# A helical minibinder against a bacterial TNase-like protein

A tyrosine on a strand marks this site on a bacterial TNase-like domain-containing protein. Beside it lie a loop leucine and a helix bearing both acidic and nonpolar side chains. The binder is a 66-residue miniprotein with two helices. All structures and binding effects described here come from calculation rather than experiment.

Target sequence: MKKLITTLMISTLFFSACDRGAASPPPSNNSTDETITYRVIDVYDGDTIELDDGQTVRLVGINTPEMNYGGTPEPCAQEATDYTTAVSLYKDCYLVYNTSVGDSIDPYDRTLAFVHILPDSFCLNIEIVRAGWSEDWDYYPVRSDYEVLFEEAEAEAIAAGRGIWDPGENCD

Starting binder: SSKREFLMKILQGLTEIFKEFLEEMEEKKKKNDGDDDDDEEIHEEIEKFAKIYSAITRPILEEMQQ

Co-folded model of the target and the binder:
Amino acid sequence: MKKLITTLMISTLFFSACDRGAASPPPSNNSTDETITYRVIDVYDGDTIELDDGQTVRLVGINTPEMNYGGTPEPCAQEATDYTTAVSLYKDCYLVYNTSVGDSIDPYDRTLAFVHILPDSFCLNIEIVRAGWSEDWDYYPVRSDYEVLFEEAEAEAIAAGRGIWDPGENCD
Amino acid sequence: SSKREFLMKILQGLTEIFKEFLEEMEEKKKKNDGDDDDDEEIHEEIEKFAKIYSAITRPILEEMQQ
Repeated sequence: MKKLITTLMISTLFFSACDRGAASPPPSNNSTDETITYRVIDVYDGDTIELDDGQTVRLVGINTPEMNYGGTPEPCAQEATDYTTAVSLYKDCYLVYNTSVGDSIDPYDRTLAFVHILPDSFCLNIEIVRAGWSEDWDYYPVRSDYEVLFEEAEAEAIAAGRGIWDPGENCD
Repeated sequence: SSKREFLMKILQGLTEIFKEFLEEMEEKKKKNDGDDDDDEEIHEEIEKFAKIYSAITRPILEEMQQ
């Protein structure tokens, strides 16, 4: 009786332990804390948002037309802002930093990050390029694991004639 | 195109409505003086509106990308 019960308990523990070890190859890099989530509470322009902890995020790898508050907006600045707003406003997100390639804070005290919108975890920065509201902005290099995704998103936007790639939009 | 321009105007109008609603909810929060029960009710209203906003704007965004 006691030997049979002991053998069964050891078997159960061994089986449970085996399932744990194979389940999670870490896909993320060490430069991010994907367990911390935020909420987008404002969109200032196409590449600049505010989170619920008060930080301003400048979206890495993109450059949308500028709103130029207090001045004249660049052509298509409002359209880019409206796109970013519709996709991101009041959504939960997490940040991935462009560390090992560049800084995580700019000289204006803005967070430099890739913004992943939950629950789908799509990268807002990349989708803005795919929608045609920014080029793949070479001035500020991006991490290698994002680089091809930005290039593919830009190529798609160009081929489909979206946003800044549509001559009829007159974004020049 | 005129279709894309029309969809952008609809999107902008929906976004203005949502932003005005969010501003109204922020003012309600300030008047509540941190009453947790009232703040939870405001949060639920925001969640409902945000879901409606997303449900309406998502097909507009998809149509504009075609």

Each mutant is made from, and compared with, the current lead, initially the starting binder. Swaps always refer to binder residues.

## The periphery and the nonpolar face

Lys31Glu is predicted to be neutral. Neither side chain holds a contact with the target from this spot in helix 1, so the charge reversal has little to act on. Binder Gln65 picks up packing against target Ala131, but the lead stays unchanged.

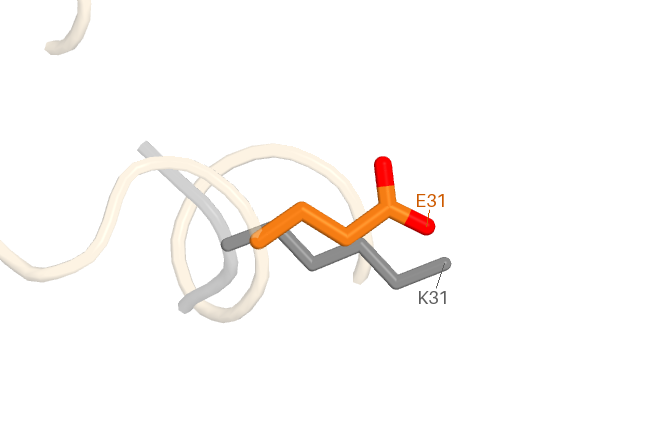
Lys31Glu, with no target residue near enough to draw; close-ups show old side chains in gray, new ones in orange and target residues in blue. Here and below, any dashes link polar atoms that lie close in one sampled model; some don't hold up in repeat predictions, and the text doesn't count them.

Tyr53Phe + Leu61Arg is expected to reduce affinity sharply, and the mutant cannot be placed reliably on the target. In the lead's helix 2, Tyr53 rests on target Ala86, while Leu61 covers target Tyr83, Ala86 and Val87. A charged arginine plausibly suits that nonpolar patch poorly, though the lost tyrosine hydroxyl may also matter.

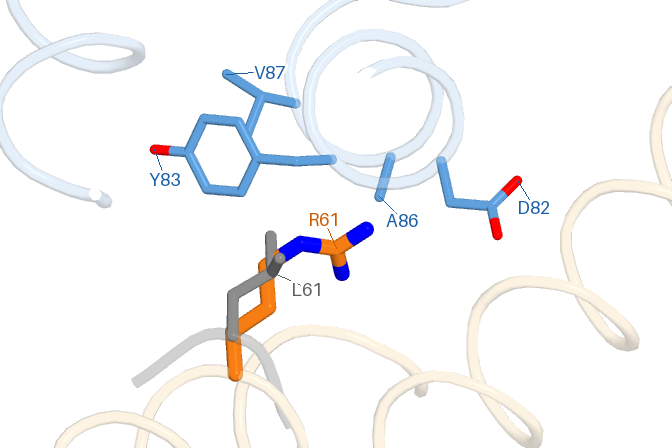
Leu61Arg laid onto the lead's pose, beside target Asp82, Tyr83, Ala86 and Val87.

Met8Gln + Tyr53Arg is predicted to be strongly deleterious, with no dependable binding mode. Met8, in helix 1, originally lies against target Glu79, and Tyr53 against target Ala86. Both replacements are more polar and may weaken this packing, but their effects cannot be separated.

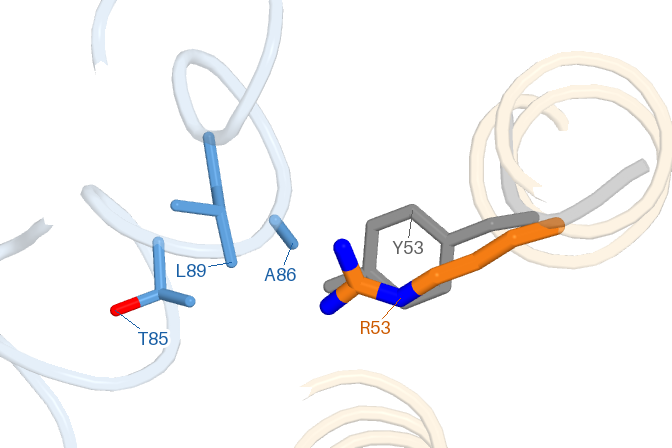
Tyr53Arg laid onto the lead's pose, near target Thr85, Ala86 and Leu89.

A large loss of affinity is expected for Phe18Leu + Lys19Trp + Tyr53Met + Leu61Asp, whose placement is also uncertain. In the lead, Phe18 of helix 1 meets target Leu89 and Tyr90, and Lys19 meets target Leu89. These contacts are altered along with those of Tyr53 and Leu61. Aspartate facing the nonpolar patch is one suspect among several.

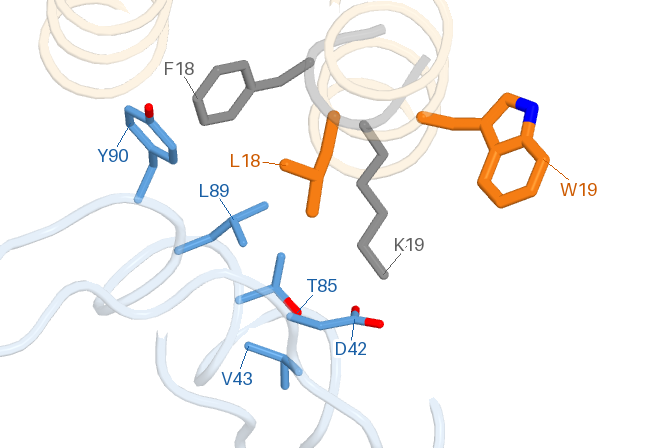
Phe18Leu + Lys19Trp laid onto the lead's pose, with target Asp42, Val43, Thr85, Leu89 and Tyr90.

Phe18Leu alone is predicted to be deleterious. Leucine still reaches target Leu89 and Tyr90, but the binder shifts, perhaps to accommodate the smaller side chain. Met8 leaves target Glu79, Leu61 leaves target Ala86, and binder Glu62 approaches the like-charged target Asp120. A new hydrogen bond from binder Thr57 to target Lys91 apparently does not compensate.

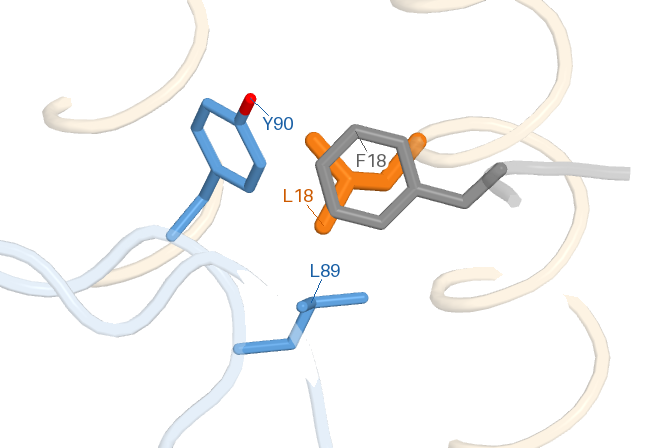
Phe18Leu beside target Leu89 and Tyr90.

## Along the target's acidic helix

Gln12Arg + Glu16Asn is expected to enhance affinity and becomes the current lead. Gln12, in helix 1, merely leans on target Asp82. Arginine keeps that packing, extends it to target Gln78 and forms a salt bridge with Asp82. Position 16 has no lasting contact before or after, so arginine is the likelier contributor, although removing a negative charge near an acidic surface could help too.

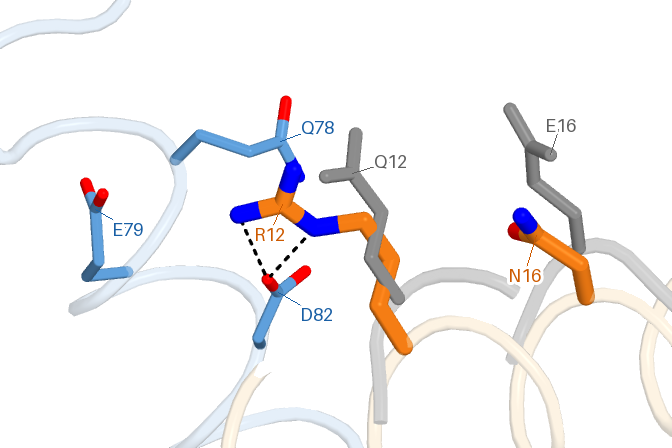
Gln12Arg + Glu16Asn with target Gln78, Glu79 and Asp82.

For Ala50Tyr + Leu61Phe, the prediction is strongly deleterious, and no credible pose emerges. The lead's small Ala50, in helix 2, sits against target Tyr90, while Leu61 fits the patch around target Val87. Either aromatic ring might be too bulky for its place.

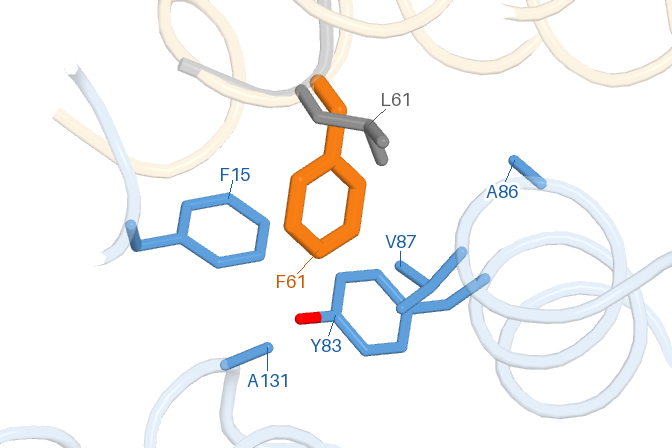
Leu61Phe laid onto the lead's pose, with target Tyr83, Ala86, Val87 and Ala131.

Thr15Asn is predicted to be beneficial and is carried forward. Threonine in this helix 1 position packs against target Thr85. Asparagine does so too, and its amide adds a hydrogen bond to the backbone of target Asp82. The binder repositions: Arg12 gains a salt bridge to target Glu79, Lys19 hydrogen-bonds to the backbone of target Val43, and Leu22 reaches target Leu89. The gain probably reflects both the direct bond and the new seating.

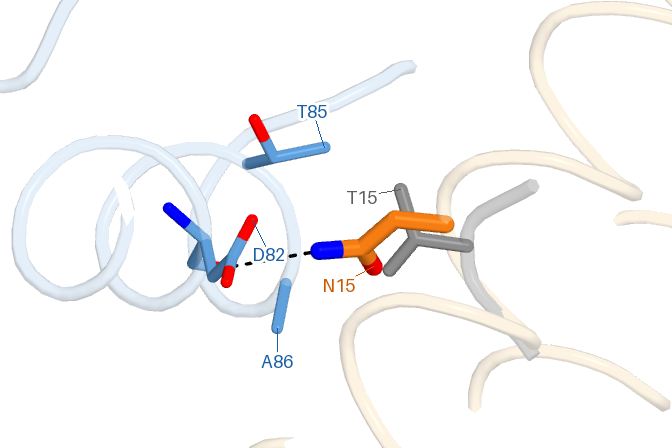
Thr15Asn with target Asp82, Thr85 and Ala86.

## Around target Tyr90 and Arg162

In this lead, Phe18Leu is expected to reduce affinity greatly. Leucine keeps target Leu89 but loses Tyr90, suggesting that the ring's reach matters in this setting. Arg12 also parts from target Gln78, and Lys19 gives up its bond to target Val43.

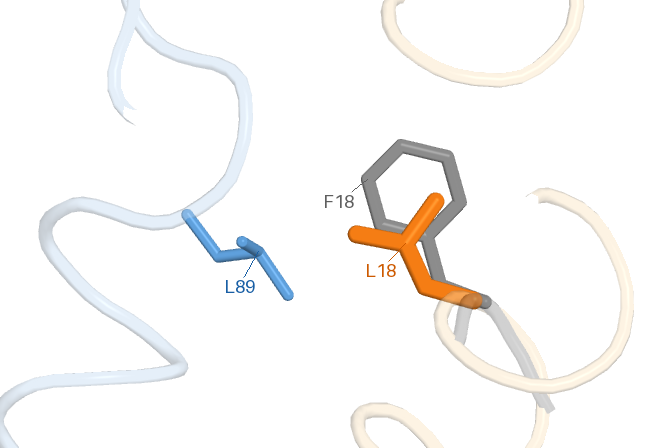
Phe18Leu near target Leu89, with the old binder laid onto the new pose.

Met25Lys + Lys31Glu + His43Asp + Tyr53Ile is predicted to be neutral and is not retained. Binder positions 25 and 31 stay clear of the target. In helix 2, His43 only grazes target Arg39 and Tyr90, and Tyr53 now only grazes target Thr85 and Ala86; neither replacement holds a contact. The same Arg12 and Lys19 contacts disappear as in the previous mutant, so their loss alone seems a poor explanation for that mutant's decline.

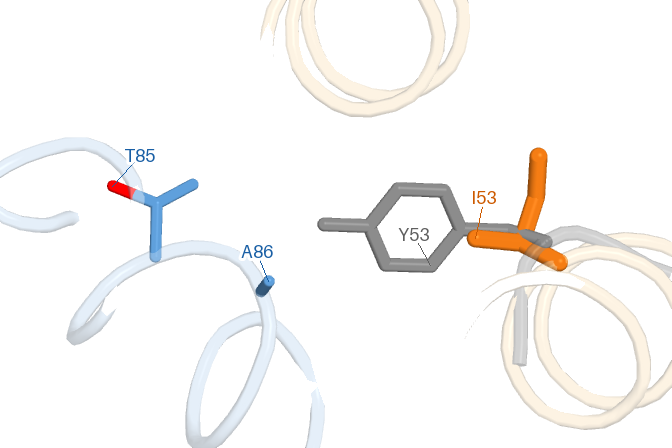
Tyr53Ile near target Thr85 and Ala86.

Enhanced affinity is expected from Glu23Ala + Asp36Glu + Met64Leu + Gln65Leu, which becomes the current lead. At the end of helix 2, Gln65 packs against target Arg162 and hydrogen-bonds to it through the backbone. Leu65 preserves both interactions and adds packing on target Arg130 and Ala131. An arginine's hydrocarbon stem can make a good partner for leucine.

Leu64 brushes target Arg162, which Met64 did not hold, while binder positions 23 and 36 remain out of contact. Met8 loses a contact with target Asp82, and Lys19 its bond to target Val43. Leu65 is the most plausible source of the gain, but it is not tested alone.

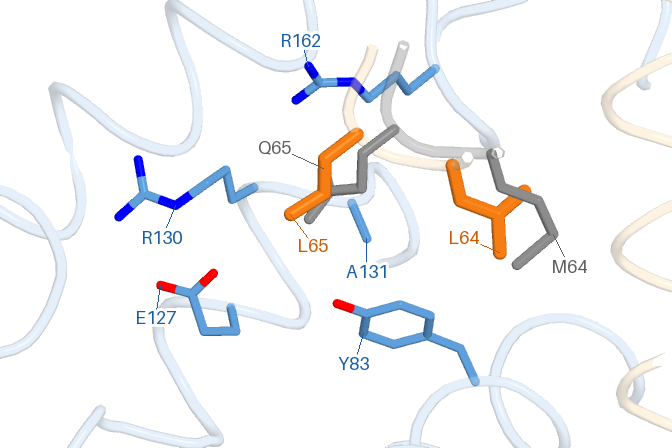
Gln65Leu + Met64Leu with target Tyr83, Glu127, Arg130, Ala131 and Arg162.

Phe18Leu + Ile46Lys is predicted to be neutral, leaving the lead in place. Leu18 again misses target Tyr90, while lysine takes over isoleucine's packing on that ring from helix 2. Arg12 loses its salt bridge to target Glu79, and Leu22 its contact with target Leu89. The contacts do not explain why Leu18 is tolerated here; the lysine or the improved lead may cushion it.

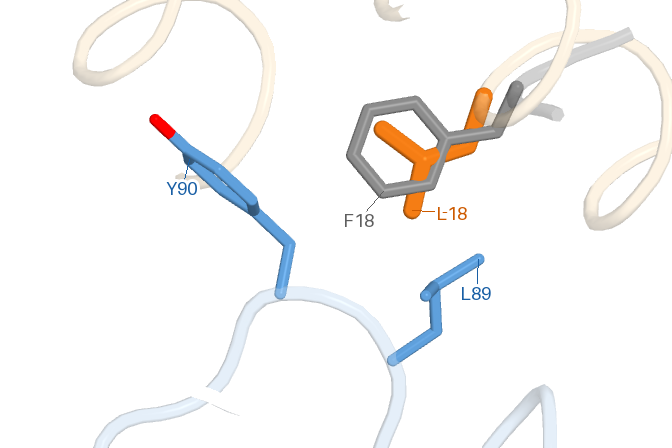
Phe18Leu beside target Leu89 and Tyr90.

## Helix 2 and its neighbors across the interface

No appreciable change in affinity is expected for Ile46Lys + Thr57Leu. Lys46 rests on target Tyr90 as isoleucine does. Leu57 turns threonine's faint touch on target Ala86 into steady packing, and binder Leu11 gains target Asp82. The extra contacts bring no evident advantage, and neither swap is kept.

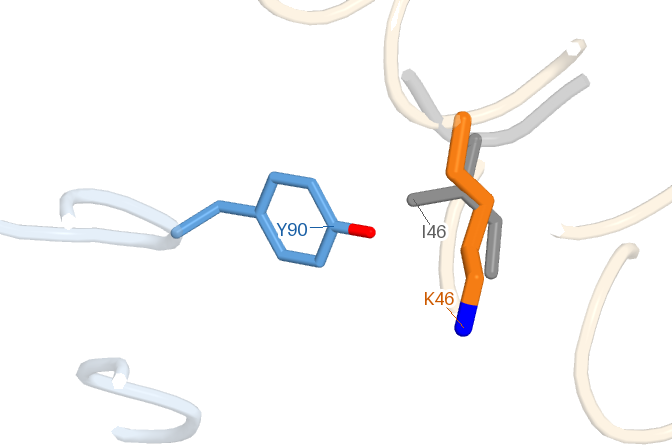
Ile46Lys beside target Tyr90.

Ile46Lys + Ile56Gln is predicted to be severely deleterious, leaving the binder's position unresolved. Ile46 normally lies on target Tyr90, but Ile56 has no regular target partner. Since Lys46 is tolerated in the preceding mutants, suspicion falls on Gln56. Interface contacts offer no explanation; the isoleucine may support the binder's own fold.

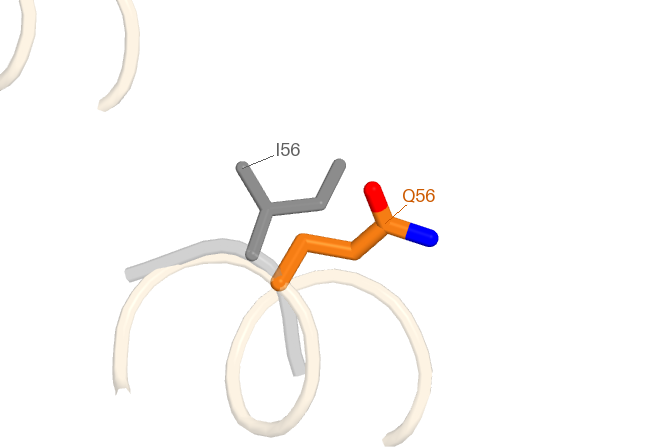
Ile56Gln laid onto the lead's pose, with no target residue near enough to draw.

The prediction for Lys51Glu is neutral. This helix 2 position engages the target with neither charge, and the lead keeps its lysine.

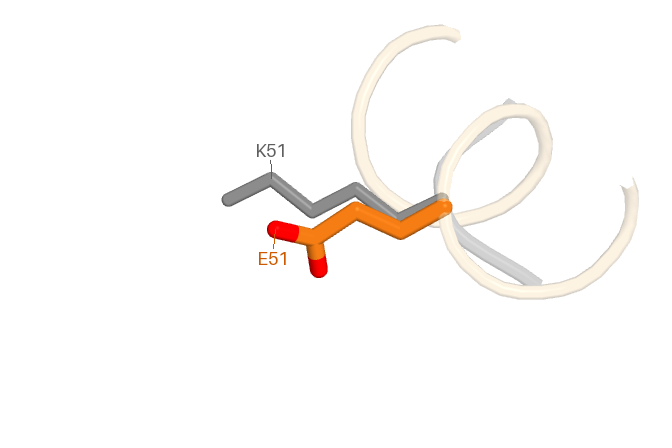
Lys51Glu, with no target residue within drawing range.

On its own, Ile46Lys is expected to leave affinity essentially unchanged and is not adopted. Both side chains pack on target Tyr90, lysine presumably through its methylene groups. This strengthens the case against Gln56 in the earlier pair.

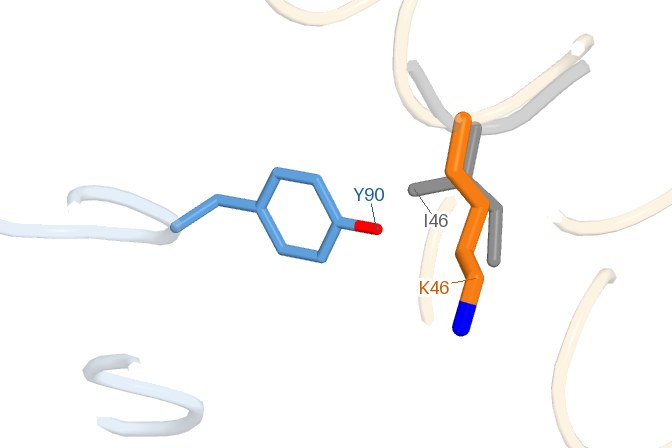
Ile46Lys against target Tyr90.

Arg12Asn + Ser54Glu is expected to reduce affinity substantially. Asn12 still touches target Asp82, but lacks arginine's salt bridges to target Glu79 and Asp82 and its packing on target Gln78. In helix 2, Glu54 forms a salt bridge with target Lys91, which serine only skims.

The binder moves, so that Asn15 loses its backbone hydrogen bond and Met8 trades target Glu79 and Trp133 for Ala86. Binder Tyr53 gains target Tyr90, and Thr57 bonds to target Lys91. Losing arginine is a likely cause of the decline, though Glu54 may also pull the binder out of register.

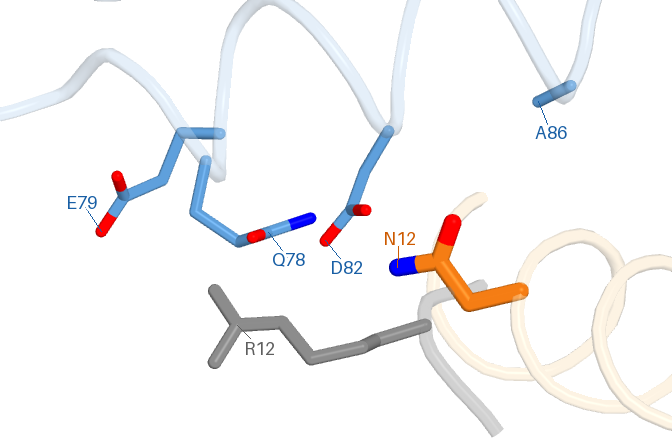
Arg12Asn with target Gln78, Glu79, Asp82 and Ala86.

Ile46Lys + Ile52Thr is predicted to be neutral, so the lead stands. Lys46 again maintains the packing on target Tyr90, and binder position 52, in helix 2, has no steady target contact with either side chain.

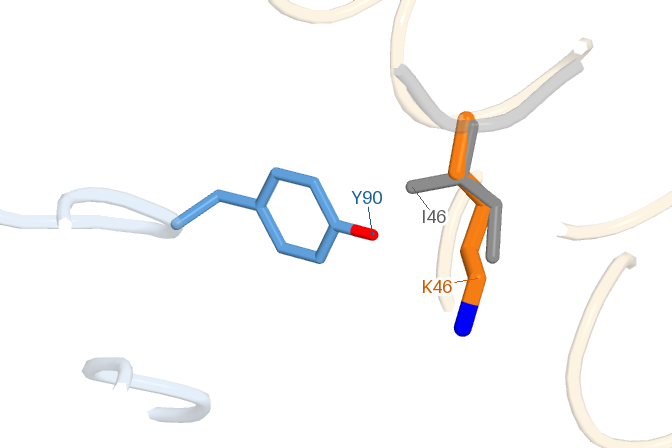
Ile46Lys next to target Tyr90.

## The whole interface

The best design carries Gln12Arg + Thr15Asn + Glu16Asn + Glu23Ala + Asp36Glu + Met64Leu + Gln65Leu. It is expected to bind much more strongly than the starting binder, and its interface is modelled with confidence.

Final binder: SSKREFLMKILRGLNNIFKEFLAEMEEKKKKNDGDEDDDEEIHEEIEKFAKIYSAITRPILEELLQ

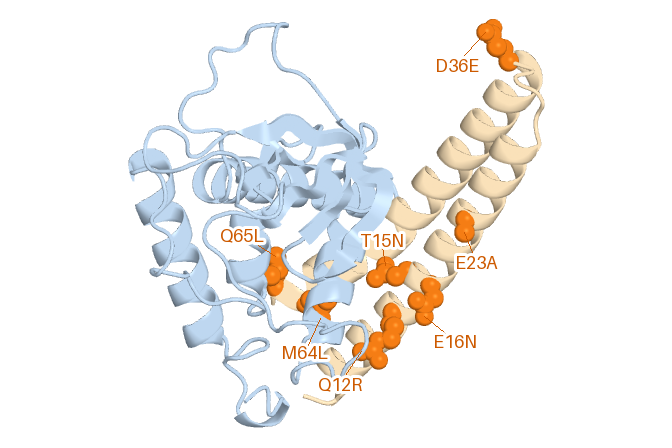
The final complex, with the target in pale blue, the binder in pale orange and side chains that differ from the start as orange spheres.

Along the target's acidic helix, the predictions favor a long, positive side chain at binder position 12 to pair with target Glu79 and Asp82, and asparagine at 15 to bond with the Asp82 backbone. Nonpolar packing comes from binder Met8 on target Glu79 and Trp133, Leu11 on target Ala86, Leu61 on target Tyr83, Ala86 and Val87, and Leu65 on target Arg130, Ala131 and Arg162.

Around target Leu89 and Tyr90, phenylalanine is the safer choice at binder position 18, supported by Leu22, a small Ala50, and isoleucine or lysine at 46. Salt bridges from binder Arg4 to target Asp166 and from binder Glu47 to target Arg39 persist, though neither is tested.

The predictions argue against charge or aromatic bulk at binder position 61, a large ring at 50, glutamine at 56, and the pairs Met8Gln + Tyr53Arg and Arg12Asn + Ser54Glu. All these warnings come from combined swaps, so the blame on any single residue remains an inference.